# Mutating a minibinder against a CspA family cold shock protein

Target, a CspA family cold shock protein from Micromonosporaceae (possibly one domain of it): MQGTIANFDPETRSGSLLLDDGTPLAFGADAFNRSGLRLLRLGQRVTVESDATGVVWRVLIPGVA

Starting minibinder, 85 residues: MSLSEKTLEVLKEIAKGQFEAIGLSVSLVEEWYELAKKRGGNVRRAFLMMFSMANAEMKKNGFSPYTKIQLDAVYEMAIEEAKKQ

Predicted starting complex, target first:
């Protein structure tokens, strides 16, 4: 799934995003930490991976391993 | 600066951040920002012009463009961000 970053708090390493259909999702520090990124910026497009319960498991930038 | 000008600058920085993250030229975004400003008109029209060109460049390079729903959301997010400045 792809989405767009709506906010990111660098102190908590958590935030929220909007999927391409407009569905809002929150993500926590664990999902962010799995990205290997140092930060996320407002309006940045991301790939979203969710677990079987629909919880965001990892957030990635397309084209970055 | 006015809220309108601040909003357009936030939108430029969003496009630049996106391009930097995926390895596309941020200088293209600067050029599109300057073109959009020179055409005049309102901030929303300038935003749509700039992001239309950004979307085209992303598509050429195999990246998914911003959808209409996402463009509307990005515009609202930029207004809110500009109010903080």
């Amino acid at each position: 799934m792809q989405g767009t970053i709506a906010n990111f708090d660098p102190e908590t390493r958590s935030g929220s995003l909007l999927l391409d259909d407009g569905t809002p999702l929150a993500f926590g520090a664990d999902a962010f930490n799995r990205s290997g990124l140092r930060l996320l910026r407002l309006g940045q497009r991301v790939t979203v991976e969710s677990d079987a319960t629909g919880v965001v498991w990892r957030v990635l930038i397309p084209g970055v391993a | 600066m006015s809220l309108s000008e601040k909003t357009l600058e936030v939108l430029k920085e969003i496009a630049k951040g996106q391009f930097e993250a995926i390895g596309l030229s941020v200088s293209l975004v600067e050029e599109w920002y300057e073109l959009a400003k020179k055409r005049g008109g309102n901030v929303r029209r300038a935003f749509l012009m700039m992001f239309s060109m950004a979307n085209a460049e992303m598509k050429k390079n195999g990246f998914s463009p911003y959808t209409k729903i996402q463009l509307d959301a990005v515009y609202e997010m930029a207004i809110e961000e500009a109010k903080k400045q």

The site combines strands and loops, with basic Arg41 and Arg45, acidic Asp20 and Asp21, and nonpolar Ala6, Leu42, Ile61 and Pro62 on the target. The binder meets it with helix 1, helix 4 and the loop leading into helix 4. Below, target residues are labelled as such, and all others belong to the binder.

Every structure and change in binding here is a model's prediction, with nothing measured. Each design is built on and compared with the baseline, the best design so far, which is initially the starting sequence.

## 1. Gln18 to Ser, Ile69 to Gly

Gln18, in helix 1, rests against target Arg45 and hydrogen-bonds to its backbone. Ile69, in helix 4, touches target Asp21. The design ranks far lower, and the model cannot place it reliably. Serine may be too short to reach the backbone, while glycine removes packing and may loosen the helix.

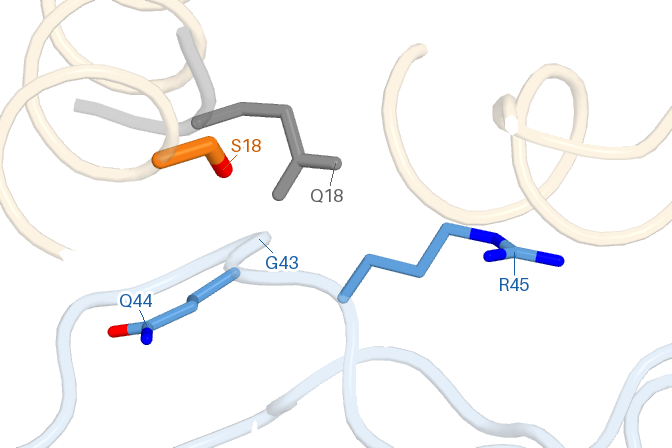
Gln18 to Ser near target Gly43, Gln44 and Arg45, with the old side chain gray, the new one orange and target residues blue. Here and below, any dashes link polar atoms that lie close in one sampled model; a bond that most other predictions lack is treated as absent in the text.

## 2. Gln18 to Arg, Ala21 to Arg

Gln18 bonds to the backbone of target Arg45, and Ala21, a turn further along, meets target Ile61. The pair is strongly disfavored by the calculation. No dependable binding mode emerges, possibly because both bulky cations sit near target Arg41 and Arg45.

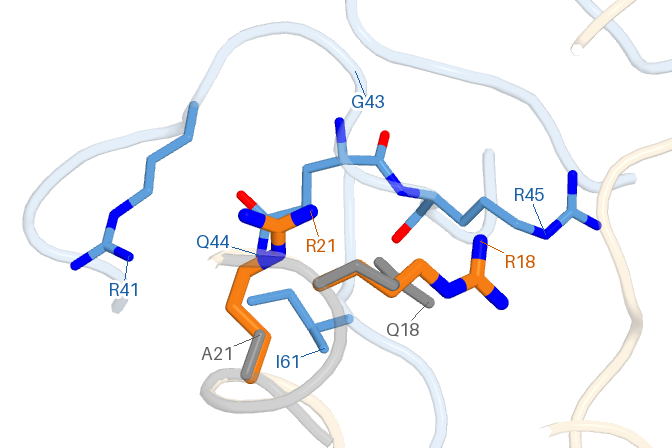
Gln18 to Arg and Ala21 to Arg, overlaid on the baseline pose near target Arg41, Arg45 and Ile61.

## 3. Gln18 to Met, Tyr66 to Met

Gln18 and loop residue Tyr66 both lie against target Arg45, and they bond to the target backbone at Arg45 and Gly43, respectively. The predicted loss is large, and the binder's position becomes uncertain. Methionine offers neither an amide nor a hydroxyl, so both polar anchors are probably lost.

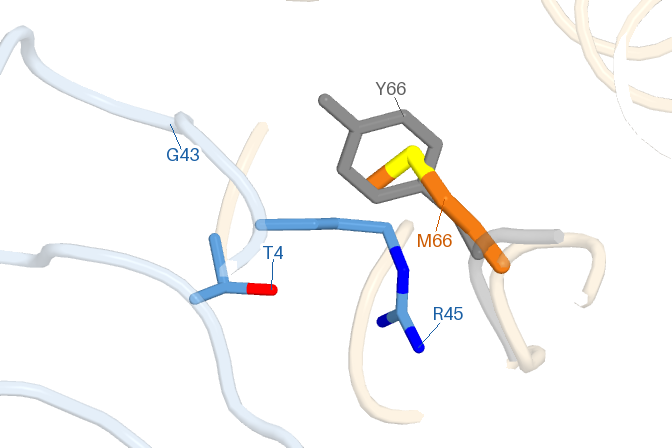
Tyr66 to Met, overlaid on the baseline pose near target Thr4, Gly43 and Arg45.

## 4. Gly17 to Asn, Gln18 to Asn

In helix 1, Gly17 only grazes target Arg41, while Gln18 holds the backbone of target Arg45. This design ranks higher and becomes the baseline.

Asn17 now lies against target Arg41 and hydrogen-bonds to it. Asn18 preserves the glutamine's contacts, and Ser64 gains contact with target Gln2. Adding a polar interaction while keeping the existing anchor plausibly explains the gain, though neither mutation is tested alone.

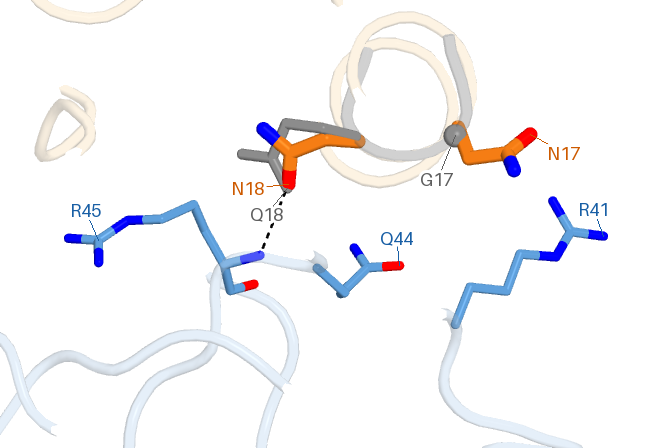
Gly17 to Asn and Gln18 to Asn beside target Arg41, Gln44 and Arg45.

## 5. Phe63 to Gly, Gln70 to Phe

Loop residue Phe63 leans on target Pro62. Gln70, in helix 4, hydrogen-bonds to target Thr4, Asp20 and Arg45 and to the backbone of target Leu18 and Leu19. The mutations are predicted to impair binding severely, leaving no trustworthy model of the complex. A phenyl ring may crowd this polar spot, and glycine may make the loop too flexible.

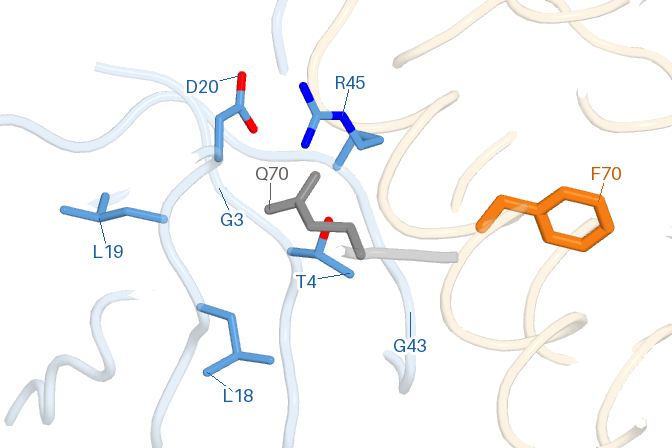
Gln70 to Phe, overlaid on the baseline pose near target Thr4, Asp20 and Arg45.

## 6. Phe63 to Met, Gln70 to Thr

Phe63 again starts against target Pro62, and Gln70 within its network around target Thr4, Asp20 and Arg45. The result is a predicted gain, and both mutations are carried forward.

Met63 only brushes target Pro62, and Thr70 makes faint contact with target Thr4, Leu19, Asp20 and Arg45. These sparser contacts do not explain the improvement. A compact polar residue may simply be easier to accommodate at position 70.

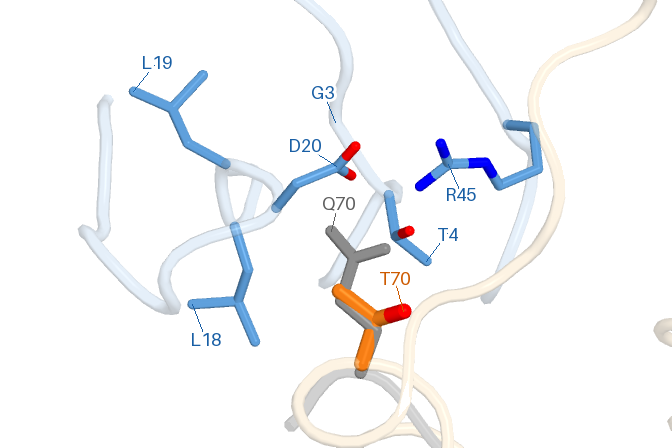
Gln70 to Thr near target Thr4, Leu19, Asp20 and Arg45.

## 7. Ile14 to Thr, Asn17 to Lys

Ile14, in helix 1, covers target Leu42 and Gly43, while Asn17 bonds to target Arg41. The calculation strongly disfavors the change. Thr14 keeps only target Gly43, Glu81 loses contact with target Leu42, and Lys17 brings its positive charge close to target Arg41. Repulsion and reduced nonpolar packing probably both contribute.

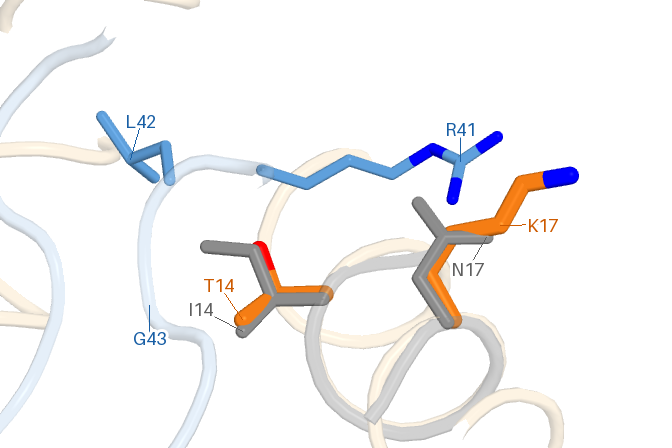
Ile14 to Thr and Asn17 to Lys beside target Arg41, Leu42 and Gly43.

## 8. Ile14 to Thr, Val74 to His

Ile14 sits on target Leu42 and Gly43, and Val74, in helix 4, just reaches target Thr4. The design ranks far below the baseline and cannot be positioned with confidence. Threonine may weaken the nonpolar contact, while histidine may need more room than valine leaves.

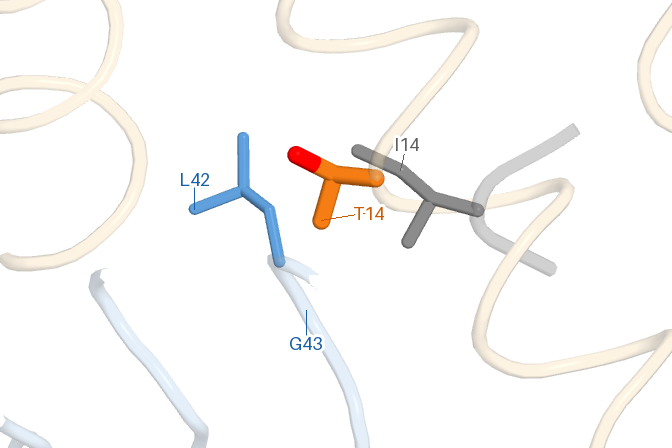
Ile14 to Thr beside target Leu42 and Gly43.

## 9. Asn18 to Glu, Tyr66 to Met

Asn18 bonds to target Gln44 and the backbone of target Arg45. Tyr66 touches target Thr4 and Arg45 and bonds to the backbone of target Gly43. Replacing both is predicted to be highly damaging, and the interface is unresolved. Despite the nearby arginines, glutamate may be unsuitable because it cannot donate hydrogen bonds as an amide does. The tyrosine hydroxyl is also gone.

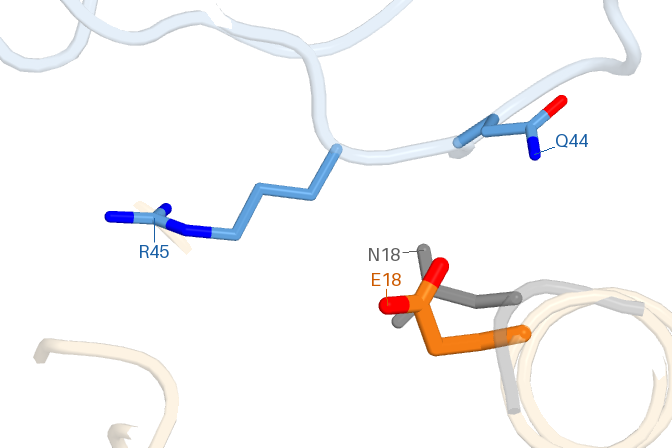
Asn18 to Glu beside target Gln44 and Arg45.

## 10. Asn18 to Gln, Met63 to Thr

Asn18 engages target Gln44 and Arg45, whereas Met63 scarcely meets target Pro62. The pair is predicted to be tolerated, ranking about level, so the baseline stays.

Gln18 keeps the backbone bond to target Arg45 but not the bond to target Gln44. Thr63 makes no lasting contact. Either amide apparently serves at position 18.

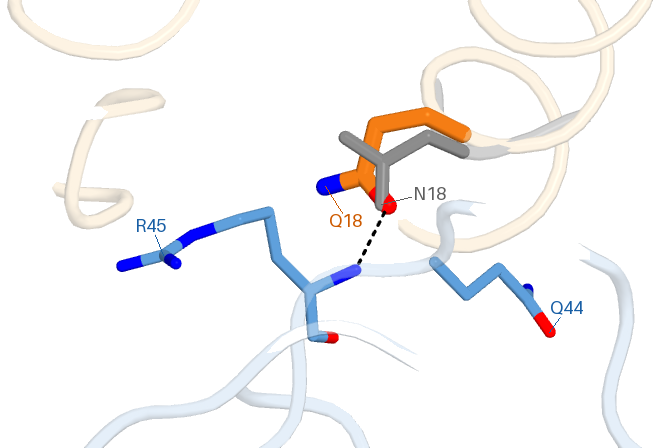
Asn18 to Gln beside target Gln44 and Arg45.

## 11. Ile14 to Asn, Met77 to Leu

Ile14 contacts target Leu42 and Gly43, and Met77, in helix 4, contacts target Ala6 and Leu42. A large predicted loss follows.

Leu77 retains both partners, but Asn14 loses target Gly43 and Glu81 loses target Leu42. New packing of Asn18 against target Gln44 and Tyr66 against target Gly43 does not compensate. Polarity at position 14 is a plausible cause, although leucine's different shape could also matter.

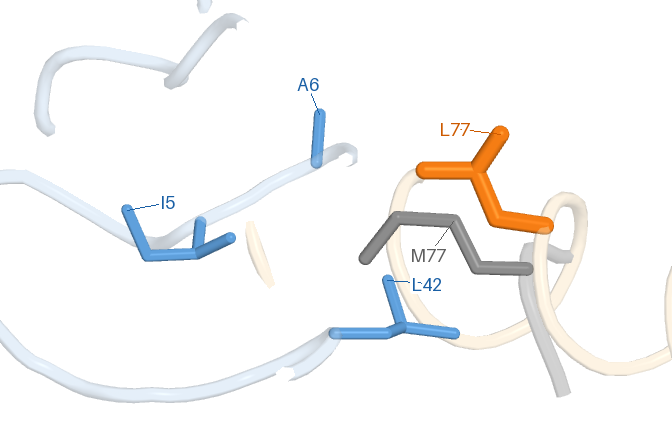
Met77 to Leu near target Ile5, Ala6 and Leu42.

## 12. Asn18 to Glu, Pro65 to Trp

Asn18 bonds to target Gln44 and Arg45, and the loop backbone at Pro65 also bonds to that arginine. The design ranks much lower, with no reliable arrangement of the two chains. Glutamate again removes a hydrogen-bond donor, and replacing proline may reshape the loop.

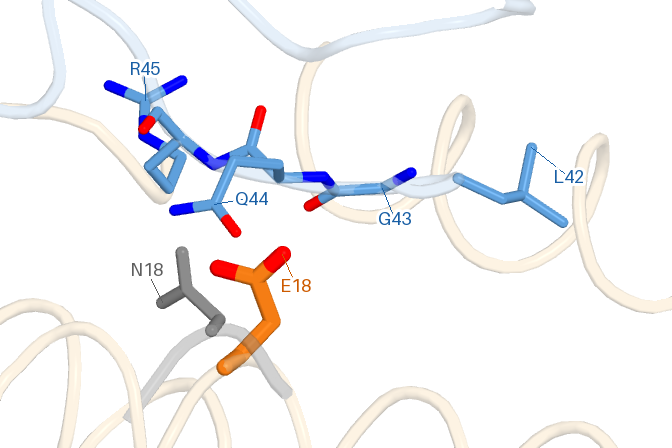
Asn18 to Glu, overlaid on the baseline pose near target Leu42, Gly43, Gln44 and Arg45.

## 13. Ile14 to Gln, Ser64 to Gln

Ile14 lies over target Leu42 and Gly43. Loop residue Ser64 touches target Gln2 and bonds to target Arg45 through both backbone and side chain. Binding is predicted to suffer greatly.

Gln14 reaches the same partners, while Gln64 loses only the side-chain bond. That missing bond, or a polar amide against target Leu42, may account for the drop.

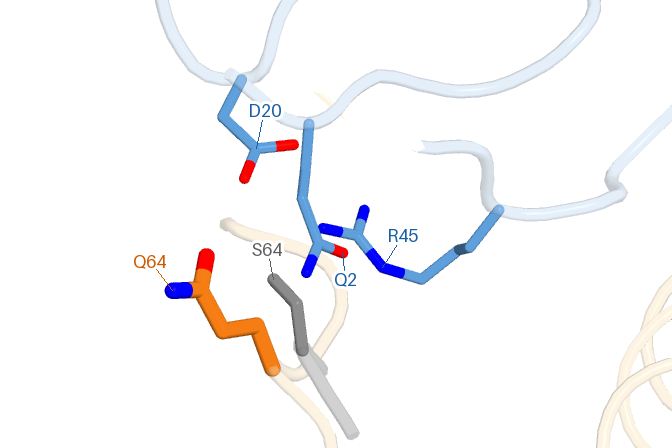
Ser64 to Gln near target Gln2, Asp20 and Arg45.

## 14. Asn18 to Lys, Tyr66 to Trp

Asn18 and Tyr66 both touch target Arg45 and bond to the target backbone. This combination is heavily disfavored by the calculation, which finds no convincing placement. Lysine may be repelled by the arginine, and tryptophan probably cannot reproduce the geometry of the tyrosine hydroxyl.

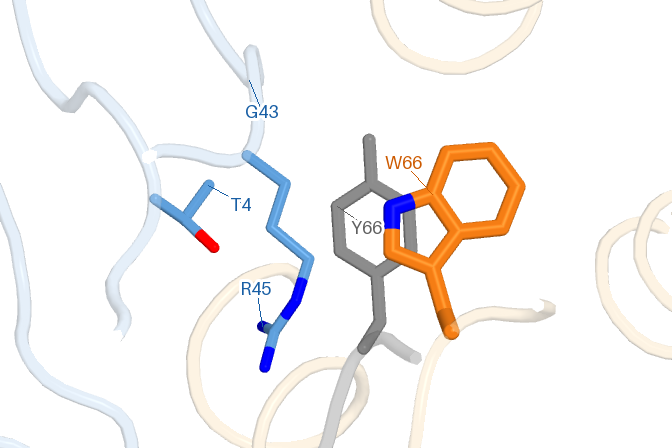
Tyr66 to Trp near target Thr4, Gly43 and Arg45.

## 15. Glu20 to Ile, Val74 to Phe

Glu20, in helix 1, forms a salt bridge with target Arg41, and Val74 lightly touches target Thr4. The predicted loss is steep, and the new contacts cannot be read reliably. Isoleucine removes a complementary charge, while phenylalanine, like histidine earlier, may overfill position 74.

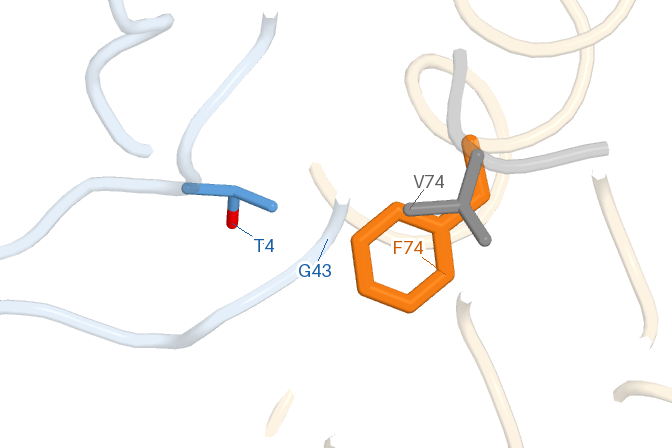
Val74 to Phe near target Thr4 and Gly43.

## 16. Val26 to Thr, Gly41 to Glu

Neither Val26, in helix 2, nor Gly41, in a loop, has a persistent contact with the target. The design is favored by the calculation and becomes the baseline.

The new residues also stay off the interface. Elsewhere, Asn18 gains a bond to the backbone of target Gly43 and shifts its packing from target Arg45 to target Gln44, while Met63 settles against target Arg45. An indirect adjustment of the fold is possible, but direct contacts do not explain the gain.

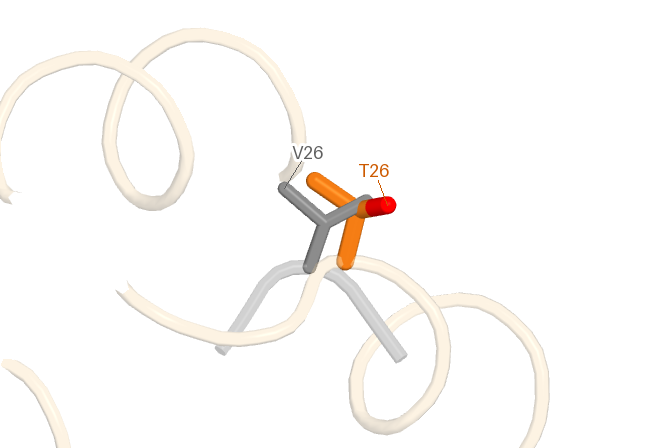
Val26 to Thr, with no target residue close enough to draw.

## 17. Ala21 to Arg, Met63 to Phe

Ala21 touches target Ile61, and Met63 now rests on target Arg45. The design ranks lower, so neither mutation is kept.

Arg21 bonds to the backbone of target Leu39 and contacts target Gln44 and Ile61, while Phe63 returns to target Pro62. Asn18 reverts to its earlier contacts, and Met77 loses target Leu18. The arginine's added interactions may not repay these rearrangements.

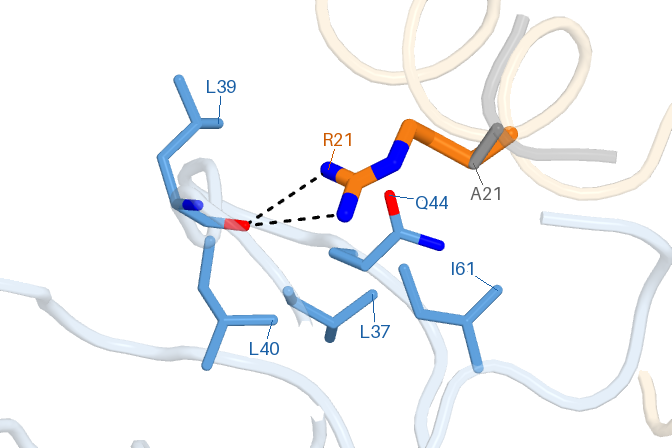
Ala21 to Arg near target Leu39, Gln44 and Ile61.

## 18. Ile69 to Arg, Thr70 to Met

Ile69 and Thr70 lie against target Asp21 and Asp20, respectively. The mutations are predicted to be very damaging, and the binding mode is uncertain. Although arginine complements this acidic loop in charge, the two longer side chains may not fit.

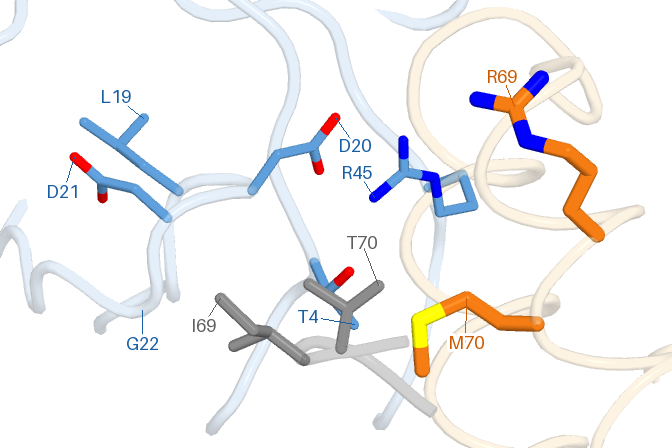
Ile69 to Arg and Thr70 to Met, overlaid on the baseline pose near target Asp20, Asp21 and Arg45.

## 19. Tyr66 to Asn, Glu81 to Lys

Tyr66 bonds to the backbone of target Gly43 and leans on target Arg45. Glu81, in helix 4, touches target Leu42. The design ranks far lower and yields no credible complex. Asparagine probably lacks tyrosine's reach, and lysine may be unwelcome near the basic part of the site.

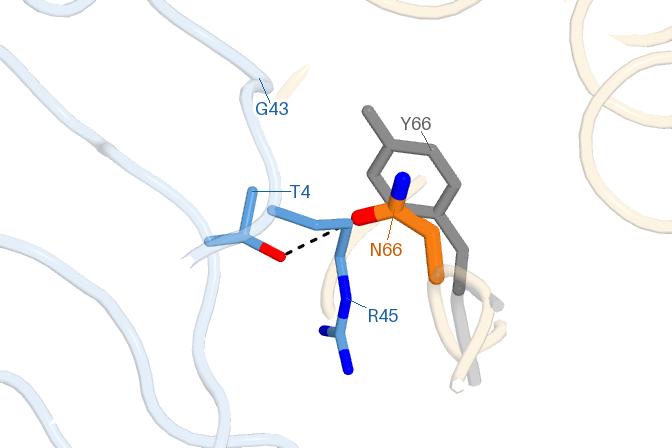
Tyr66 to Asn near target Thr4, Gly43 and Arg45.

## The resulting binder

The best overall is design 16: MSLSEKTLEVLKEIAKNNFEAIGLSTSLVEEWYELAKKRGENVRRAFLMMFSMANAEMKKNGMSPYTKITLDAVYEMAIEEAKKQ

It carries Gly17 to Asn, Gln18 to Asn, Val26 to Thr, Gly41 to Glu, Phe63 to Met and Gln70 to Thr. It ranks far higher than the start, and its interface is predicted with confidence.

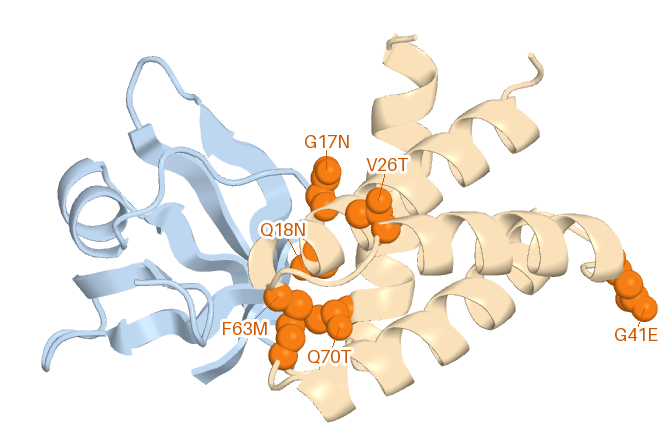
The final complex, with the target pale blue, the binder pale orange and side chains that differ from the start as orange spheres.

## What this target wants from a binder

Because the mutations come in pairs, preferences at single positions are inferences. The predictions favor hydrogen bonding to the target strand from Gly43 to Arg45, using a neutral amide at position 18, tyrosine at 66, and a Ser64–Pro65 loop that holds target Arg45.

They also favor nonpolar cover for target Leu42 from Ile14 and Met77, and a small Ala21 against target Ile61. Beside target Arg41, the preferred designs have neutral, polar Asn17 and retain Glu20, although its salt bridge is not among the final contacts. Ile69 and compact Thr70 suit the target's acidic loop, while position 63 appears more permissive, accepting methionine or threonine.

The predictions disfavor designs with polar residues at 14, positive charge at 17, non-amide residues at 18, arginine at 21, replacements for Tyr66, or bulky side chains at 70 and 74. Extra hydrogen bonds alone do not ensure a predicted gain, so new contacts are best sought where they leave the backbone anchors and nonpolar packing intact.